# Mutational analysis of a minibinder against a C40 family peptidase

The starting design was a 67-residue minibinder that laid two helices across a C40 family peptidase from Bacteroidota.

Target sequence: MKNRESHILIYGICLAAFGCTPMVEDKYTDKDRFTDSGSIISVSNFVDTAPLISAVTAELKEPSEEPRIETKNISPRSLVDYARTLIGIPYKYASTNPKEGFDCSGFITYVFNHFDIAVPRSSIDFTNMGDEVDKTDSKPGDLILFTGTDKMIRTVGHMGIVTFNSPDTLLFIHSTSGKLNSVTVTPLNEYYQTRFVKIVRIFKQNNKVEPKL

Starting binder sequence: NLEEMLKELHEMSEELDKMWEEIYEAEEAGEDTTELFKAFLKLAKKIAKLQMEIEELEEELEEEEEQ

Structure prediction before any mutation:
């Protein structure tokens, strides 16, 4: 379907976001979050003249440690379809290994890494990784974020991927422990609504371009 | 047809939510949830399959409208 590619090109044409682009360092926004902030790239040192980054960027001390996730040309539908193939894989604390199981964010990491999309490992780090959207406007591929099991602590501690949204029904796929102990589809029921924090949109394809027609 | 499939998805989602509640209550009561969990997962897989079929039909309909 070549029309889908046209929509992707329109997405790329939104280069208007590049109005401030000259200051972006593409290479350093990648997987360096693998814990090493003081890598050979000495961003952390007290530097007037950025090491190899221009001095213009010295004041951009990671204005966002949560740069937007680079989804490349992958459609949200492709991501969700792949995620569905993993239904039934057991939950396993702190794991991204499908042979043993996934924890909540390990499932997300595994799915995105299948498409070479870099994402954070921990659910809390997704909190500001995209545009927040209302539940009623969510679409398949949007990320849904929840508190941990102590719903009075409002920080993100669990997450999933929206797979369906209608006026009566919102479904998400996640790896959850306890009662379900696996990757599964779950409706946004009363229990999960009490833990709901936000939905973040990372696929620009899910932003409605105002229909010209 | 798409309308029937969406209705079926909604009905299965309501059933899944009822099963979720049954599992939640049984676990809070200290009861064995093994068989309930198996049934829940089986329904979740059926829902996933139906969702994929719906998406395929939607894509086919969009292609027909692009004349």
């Amino acid at each position: 379907m070549k029309n889908r590619e046209s929509h992707i090109l329109i997405y790329g044409i939104c280069l208007a976001a590049f109005g401030c682009t000259p200051m972006v360092e593409d290479k350093y926004t990648d997987k360096d979050r693998f814990t090493d902030s003081g890598s050979i790239i000495s961003v952390s040192n007290f530097v007037d003249t950025a090491p190899l980054i221009s001095a213009v960027t010295a004041e951009l001390k990671e204005p966002s440690e949560e740069p937007r996730i680079e989804t490349k040309n992958i459609s949200p539908r492709s991501l969700v379809d792949y995620a569905r193939t993993l239904i039934g894989i057991p939950y396993k604390y702190a794991s991204t290994n499908p042979k043993e199981g996934f924890d909540c964010s390990g499932f997300i990491t595994y799915v995105f890494n299948h498409f070479d999309i870099a994402v954070p490992r921990s659910s809390i780090d997704f909190t500001n990784m995209g545009d927040e959207v209302d539940k009623t406007d969510s679409k398949p591929g949007d990320l849904i974020l929840f508190t941990g099991t102590d719903k009075m602590i409002r920080t993100v501690g669990h997450m999933g991927i929206v797979t369906f949204n209608s006026p009566d029904t919102l479904l998400f796929i996640h790896s959850t422990s306890g009662k379900l102990n696996s990757v599964t589809v779950t409706p946004l029921n009363e229990y999960y609504q009490t833990r709901f924090v936000k939905i973040v949109r990372i696929f620009k394809q899910n932003n409605k371009v105002e229909p010209k027609l | 047809n798409l309308e029937e499939m969406l209705k079926e998805l909604h009905e299965m989602s309501e059933e899944l939510d009822k099963m979720w509640e049954e599992i939640y209550e049984a676990e809070e009561a200290g009861e064995d949830t093994t068989e309930l969990f198996k049934a829940f997962l089986k329904l979740a897989k059926k829902i996933a399959k139906l969702q994929m079929e719906i998406e395929e039909l939607e894509e086919e309909l969009e292609e027909e409208e692009e004349q």

Helix 1 ran from target F164 past P187 to K179. Helix 2 returned from target L180 across I87 to a pair of target arginines, R84 and R77, with D81 between them. All structures and binding changes described here were computed from modelled interfaces, and none was measured. Each round mutated the parent sequence, meaning the best binder found up to that point.

## Round 1: E59Q

The predicted consequence of E59Q for complex formation was a loss. Binder E59 had rested against target R77 and formed a salt bridge with it, whereas the variant could not be placed reliably. Glutamine is similar in size but neutral, suggesting that the charge mattered here. The mutation was discarded.

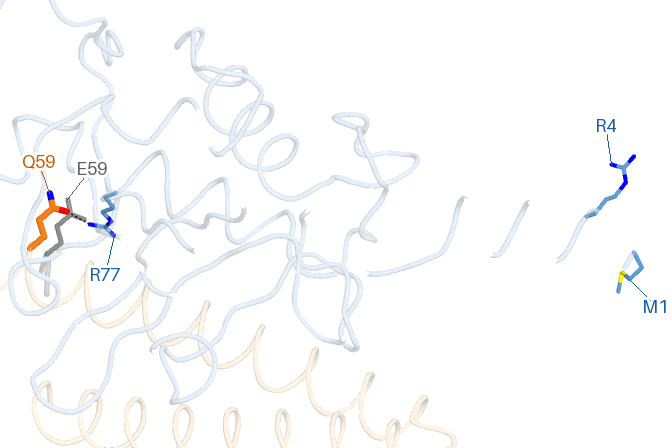
E59Q near target M1, R4 and R77, with the old side chain in gray, the new one in orange and target residues in blue. The close-ups each come from a single predicted structure, whose polar contacts are dashed; the text counts only contacts that most of the models share.

## Round 2: M52D+E55T

M52D+E55T was judged a setback for predicted binding. Binder M52 had lain against target R84, while binder E55 paired with both arginines. No dependable pose emerged for the variant. Losing either the methionine packing or the salt bridges could have been responsible, and the parent sequence was retained.

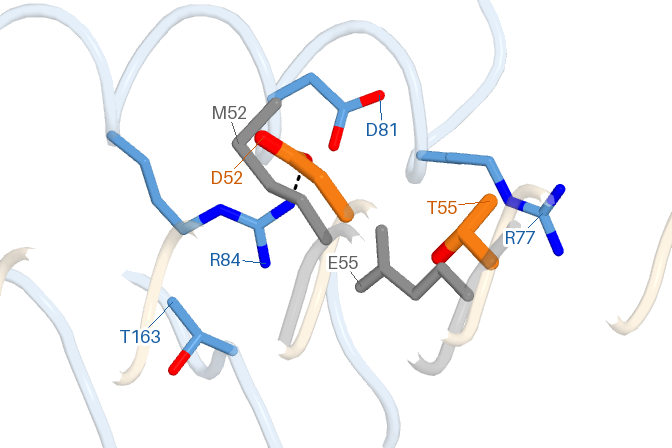
M52D+E55T with target R77, D81, R84 and T163.

## Round 3: Q51E+E65Q

With Q51E+E65Q installed, the design was predicted to be a far superior binder. Binder Q51 had hydrogen-bonded to target R84 and T163. Glutamate kept the T163 bond, formed a salt bridge with R84 and packed against target F164. Elsewhere, binder L9 gained packing with target L171, and binder D17 with target N189.

Binder position 65 made no persistent contact before or after, so the new charge pair was a plausible explanation, although neither mutation was tested alone. Both were carried forward.

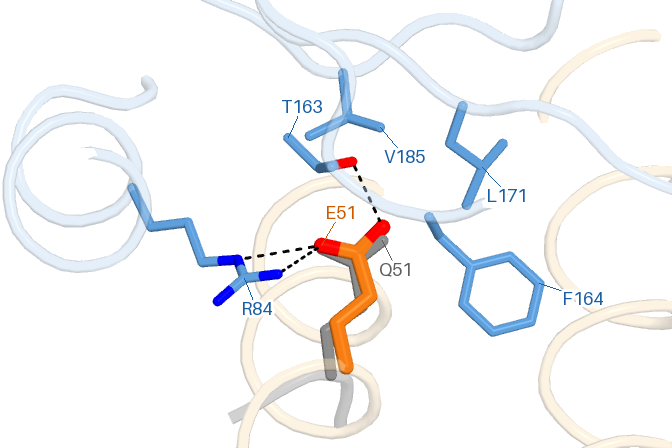
Q51E among target R84, T163, F164, L171 and V185.

## Round 4: Y24N

The affinity of the Y24N variant was estimated to be higher than that of the parent sequence. The tyrosine on helix 1 had found no stable partner, whereas asparagine settled against target K179. A smaller polar side chain may have fitted more easily beside this loop lysine. Y24N joined the parent sequence.

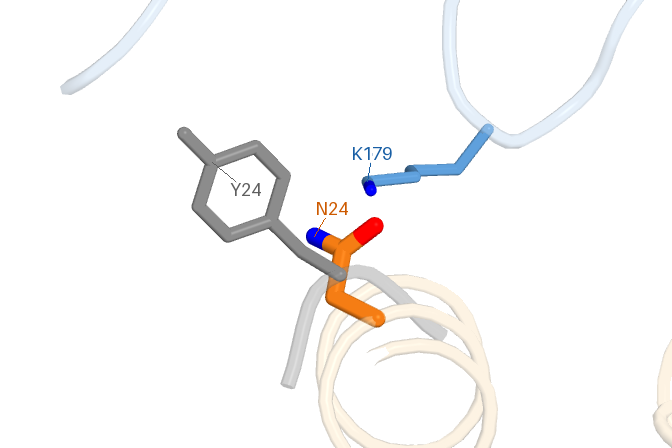
Y24N beside target K179.

## Round 5: E55Y

For E55Y, the computed effect on complex formation was a large loss. Binder E55 had bridged target R77 and R84, despite lying near the like charge of target D81. Tyrosine merely leaned on R77, which apparently did not compensate for two salt bridges in this background. The mutation was not kept.

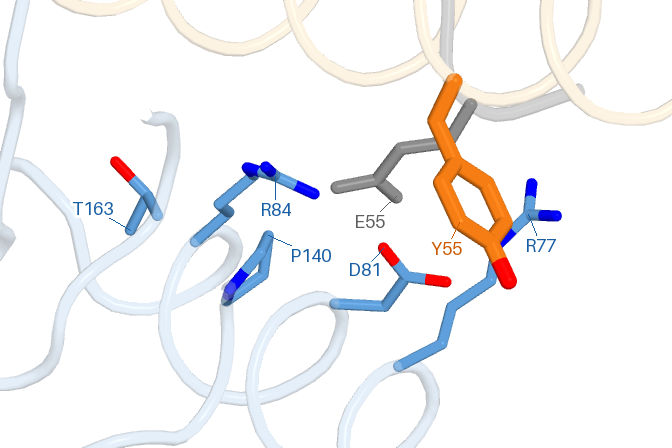
E55Y with target R77, D81 and R84.

## Round 6: H10K+N24Y+F37Y+E55D

H10K+N24Y+F37Y+E55D was rated strongly unfavorable for modelled binding. Binder K10 exchanged a hydrogen bond to target T169 for a salt bridge with target D168, and binder Y37 added hydrogen bonds to target S182 and the L180 backbone. However, binder Y24 lost contact with target K179, and the shorter D55 paired with only one target arginine, R84, while remaining near D81.

Binder E58 picked up target R77, but other contacts disappeared, including the salt bridge from binder E27 to target K179. New polar contacts thus did not guarantee a better prediction. No single mutation could be blamed, and all four were dropped.

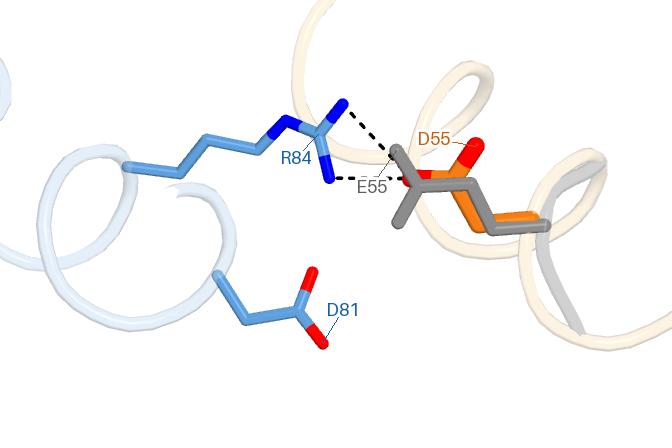
E55D near target D81 and R84, with the previous binder superimposed on the new pose.

## Round 7: F40L+A44K+K45R+I47L

Carrying F40L+A44K+K45R+I47L, the design was expected to be a far inferior binder. On helix 2, F40 had packed against target L180 and T184, and binder K45 against target I87. Binder A44 and I47 had grazed a largely nonpolar surface around target V185. The variant had no convincing placement. A smaller residue at 40 or a lysine crowded into position 44 could have disturbed this patch, but the effects were not separated. The set was rejected.

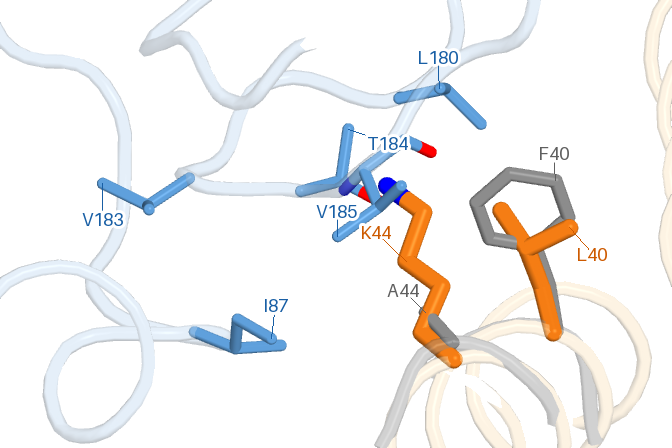
F40L+A44K near target I87, L180, T184 and V185, with the variant superimposed on the earlier design's pose.

## Round 8: E55Y+E66Q

The estimated affinity of E55Y+E66Q fell far below that of the parent sequence. Tyrosine again replaced two salt bridges with packing against target R77, while binder Q66, at a previously unengaged position, only brushed target P211. The result resembled that of E55Y alone, and the pair was set aside.

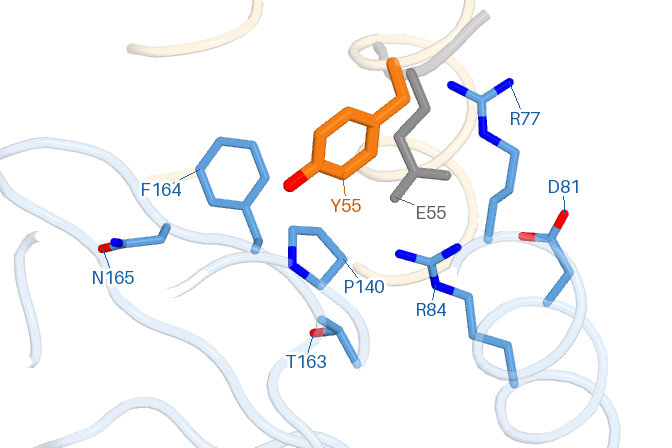
E55Y with surrounding target residues, including R77, D81, R84 and F164.

## Round 9: E11K+F37Y+E51Q+M52E

The modelled consequence of E11K+F37Y+E51Q+M52E was a large loss of binding. Binder E11 had lacked a stable contact, but F37 had touched target L180, and binder E51 and M52 had both engaged target R84. The variant's pose was too uncertain to interpret. Removing the charge at 51 was one possible cause, consistent with round 3 but not isolated here. The parent sequence stood.

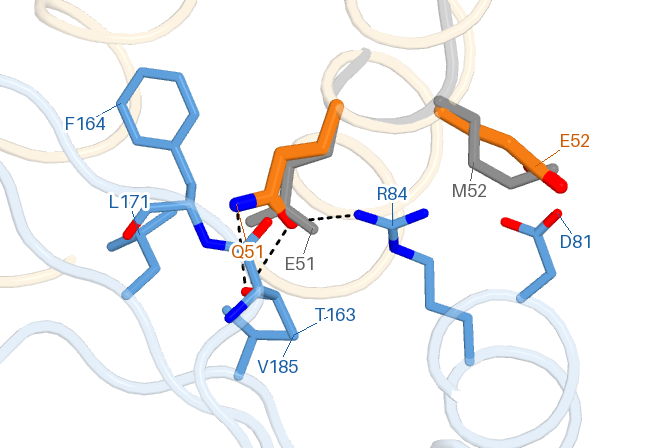
E51Q+M52E near target D81, R84, T163 and F164.

## Round 10: D17T

D17T was judged highly detrimental to predicted binding. On helix 1, D17 had packed against target P187 and N189 and hydrogen-bonded to the latter. Threonine scarcely reached either, probably because its hydroxyl sits closer to the backbone than the carboxylate of aspartate. Binder E27 also lost its salt bridge to target K179. Although binder L16 and I23 gained packing, the mutation was discarded.

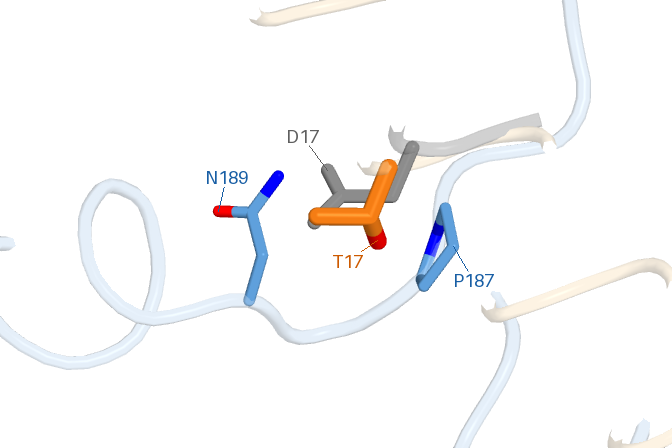
D17T beside target P187 and N189.

## Round 11: W20V

With W20V in place, the design was predicted to bind far more weakly. In the parent sequence, W20 lay against target L180; with valine, no reliable complex was obtained. A short, wholly nonpolar side chain may have suited this loop poorly, although the contacts did not establish why. Tryptophan was retained for the next round.

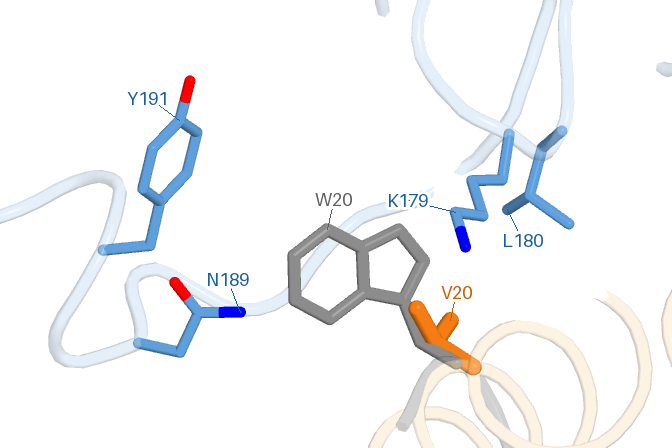
W20V with target K179, L180, N189 and Y191.

## Round 12: E56Q

The affinity of the E56Q variant was estimated to be close to that of the parent sequence. Binder E56 had only skimmed target R77, whereas glutamine hydrogen-bonded to it. The new bond may have been offset by weaker charge attraction. The parent sequence was unchanged.

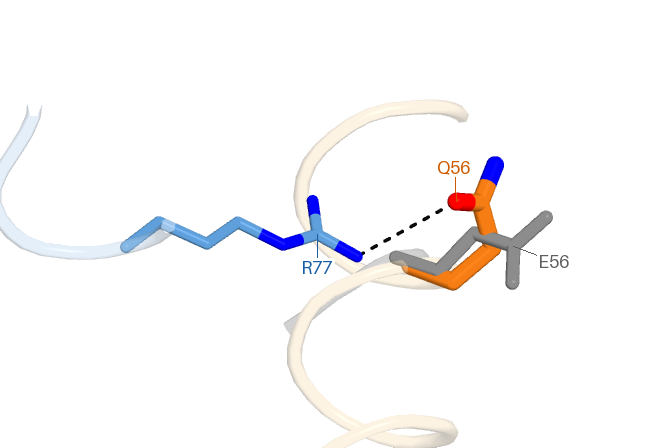
E56Q beside target R77.

## Round 13: W20T+E27D+E55Y+E56D

The computed effect of W20T+E27D+E55Y+E56D on complex formation was a gain. Binder T20 preserved packing against target L180, and binder D27 preserved the salt bridge to target K179. Binder Y55 again gave up both salt bridges to lie against target R77. This time binder D56 formed a salt bridge with that arginine, while binder E59 lost its own.

The aspartate may have supplied the charge that made tyrosine acceptable, but no variant isolated it. A mutation that was strongly unfavorable alone could therefore belong to a favorable combination. All four were carried forward.

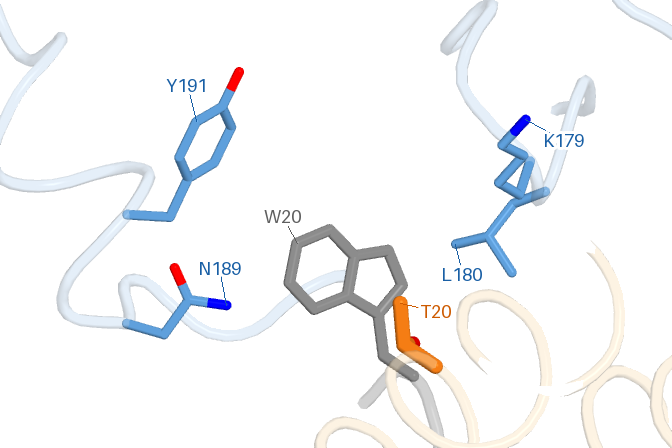
W20T with target K179, L180, N189 and Y191.

## Round 14: A48Y

A48Y was rated a major setback for predicted binding. Binder A48 had sat against target R84. Tyrosine kept that contact and hydrogen-bonded to target D81, but the binder shifted. Helix 1 gained packing against target T169, V185 and K179, while binder L6, L9 and S13 lost their respective contacts with target F164, L171 and P187. The ring was probably too bulky for the original fit, and alanine was kept.

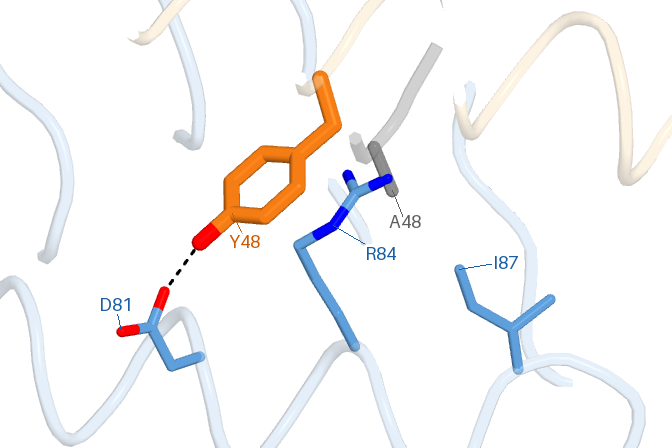
A48Y near target D81, R84 and I87.

## Round 15: F40L+E51W

With F40L+E51W installed, the design was expected to be a much poorer binder. Binder F40 had covered target L180 and T184, while binder E51 had combined packing with a salt bridge to target R84 and a hydrogen bond to target T163. The variant could not be positioned with confidence. Reduced packing at 40, or added bulk and lost charge at 51, could each have contributed. Neither mutation was adopted.

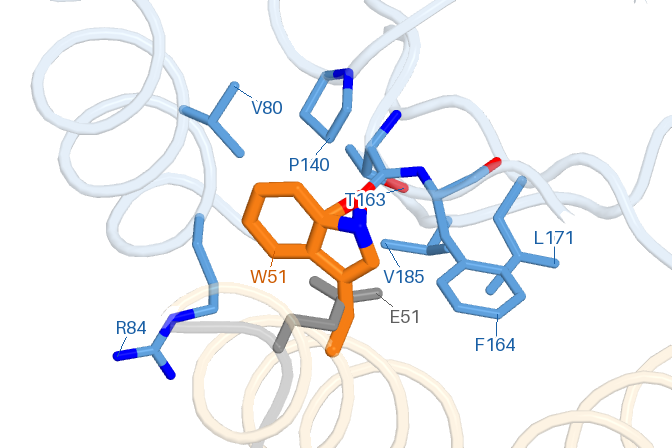
E51W among target residues including R84, T163, F164 and L171.

## The resulting design: W20T+Y24N+E27D+Q51E+E55Y+E56D+E65Q

The best design arose in round 13 and included the mutations from rounds 3 and 4. Its interface was modelled with confidence, and it was predicted to bind far better than the starting design.

Final binder sequence: NLEEMLKELHEMSEELDKMTEEINEADEAGEDTTELFKAFLKLAKKIAKLEMEIYDLEEELEEEQEQ

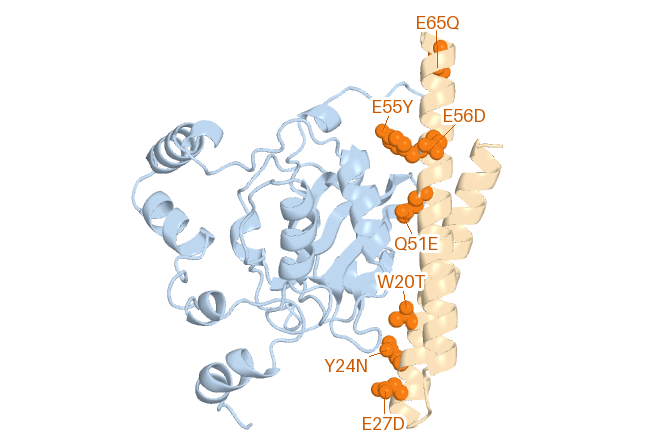
The final complex, with the target in pale blue, the binder in pale orange and side chains that differ from the start as orange spheres.

## What the target asks of a binder

The predictions favored acidic partners for the target's basic residues: binder E51 for target R84, binder D27 or E27 for target K179, and a well-placed carboxylate for target R77. That last role passed from binder E55 and E59 to D56. Along helix 1, they favored compact polar residues, with D17 bonding to target N189 and binder N24 resting against target K179.

Nonpolar packing completed the interface. Binder L6, L9 and I54 met target F164, binder F37 and F40 covered target L180, and binder M52 and the small A48 lay against target R84. Binder position 20 accepted tryptophan or, in combination with other mutations, threonine, but valine alone fared badly.

The predictions argued against bulk at binder position 48, threonine at 17, and removal of a salt bridge to the target arginines without a replacement. Changes around binder F40 and M52 were also disfavored, although they were tested only in combinations. Added hydrogen bonds brought no predicted benefit in variants that also gave up established packing or charge.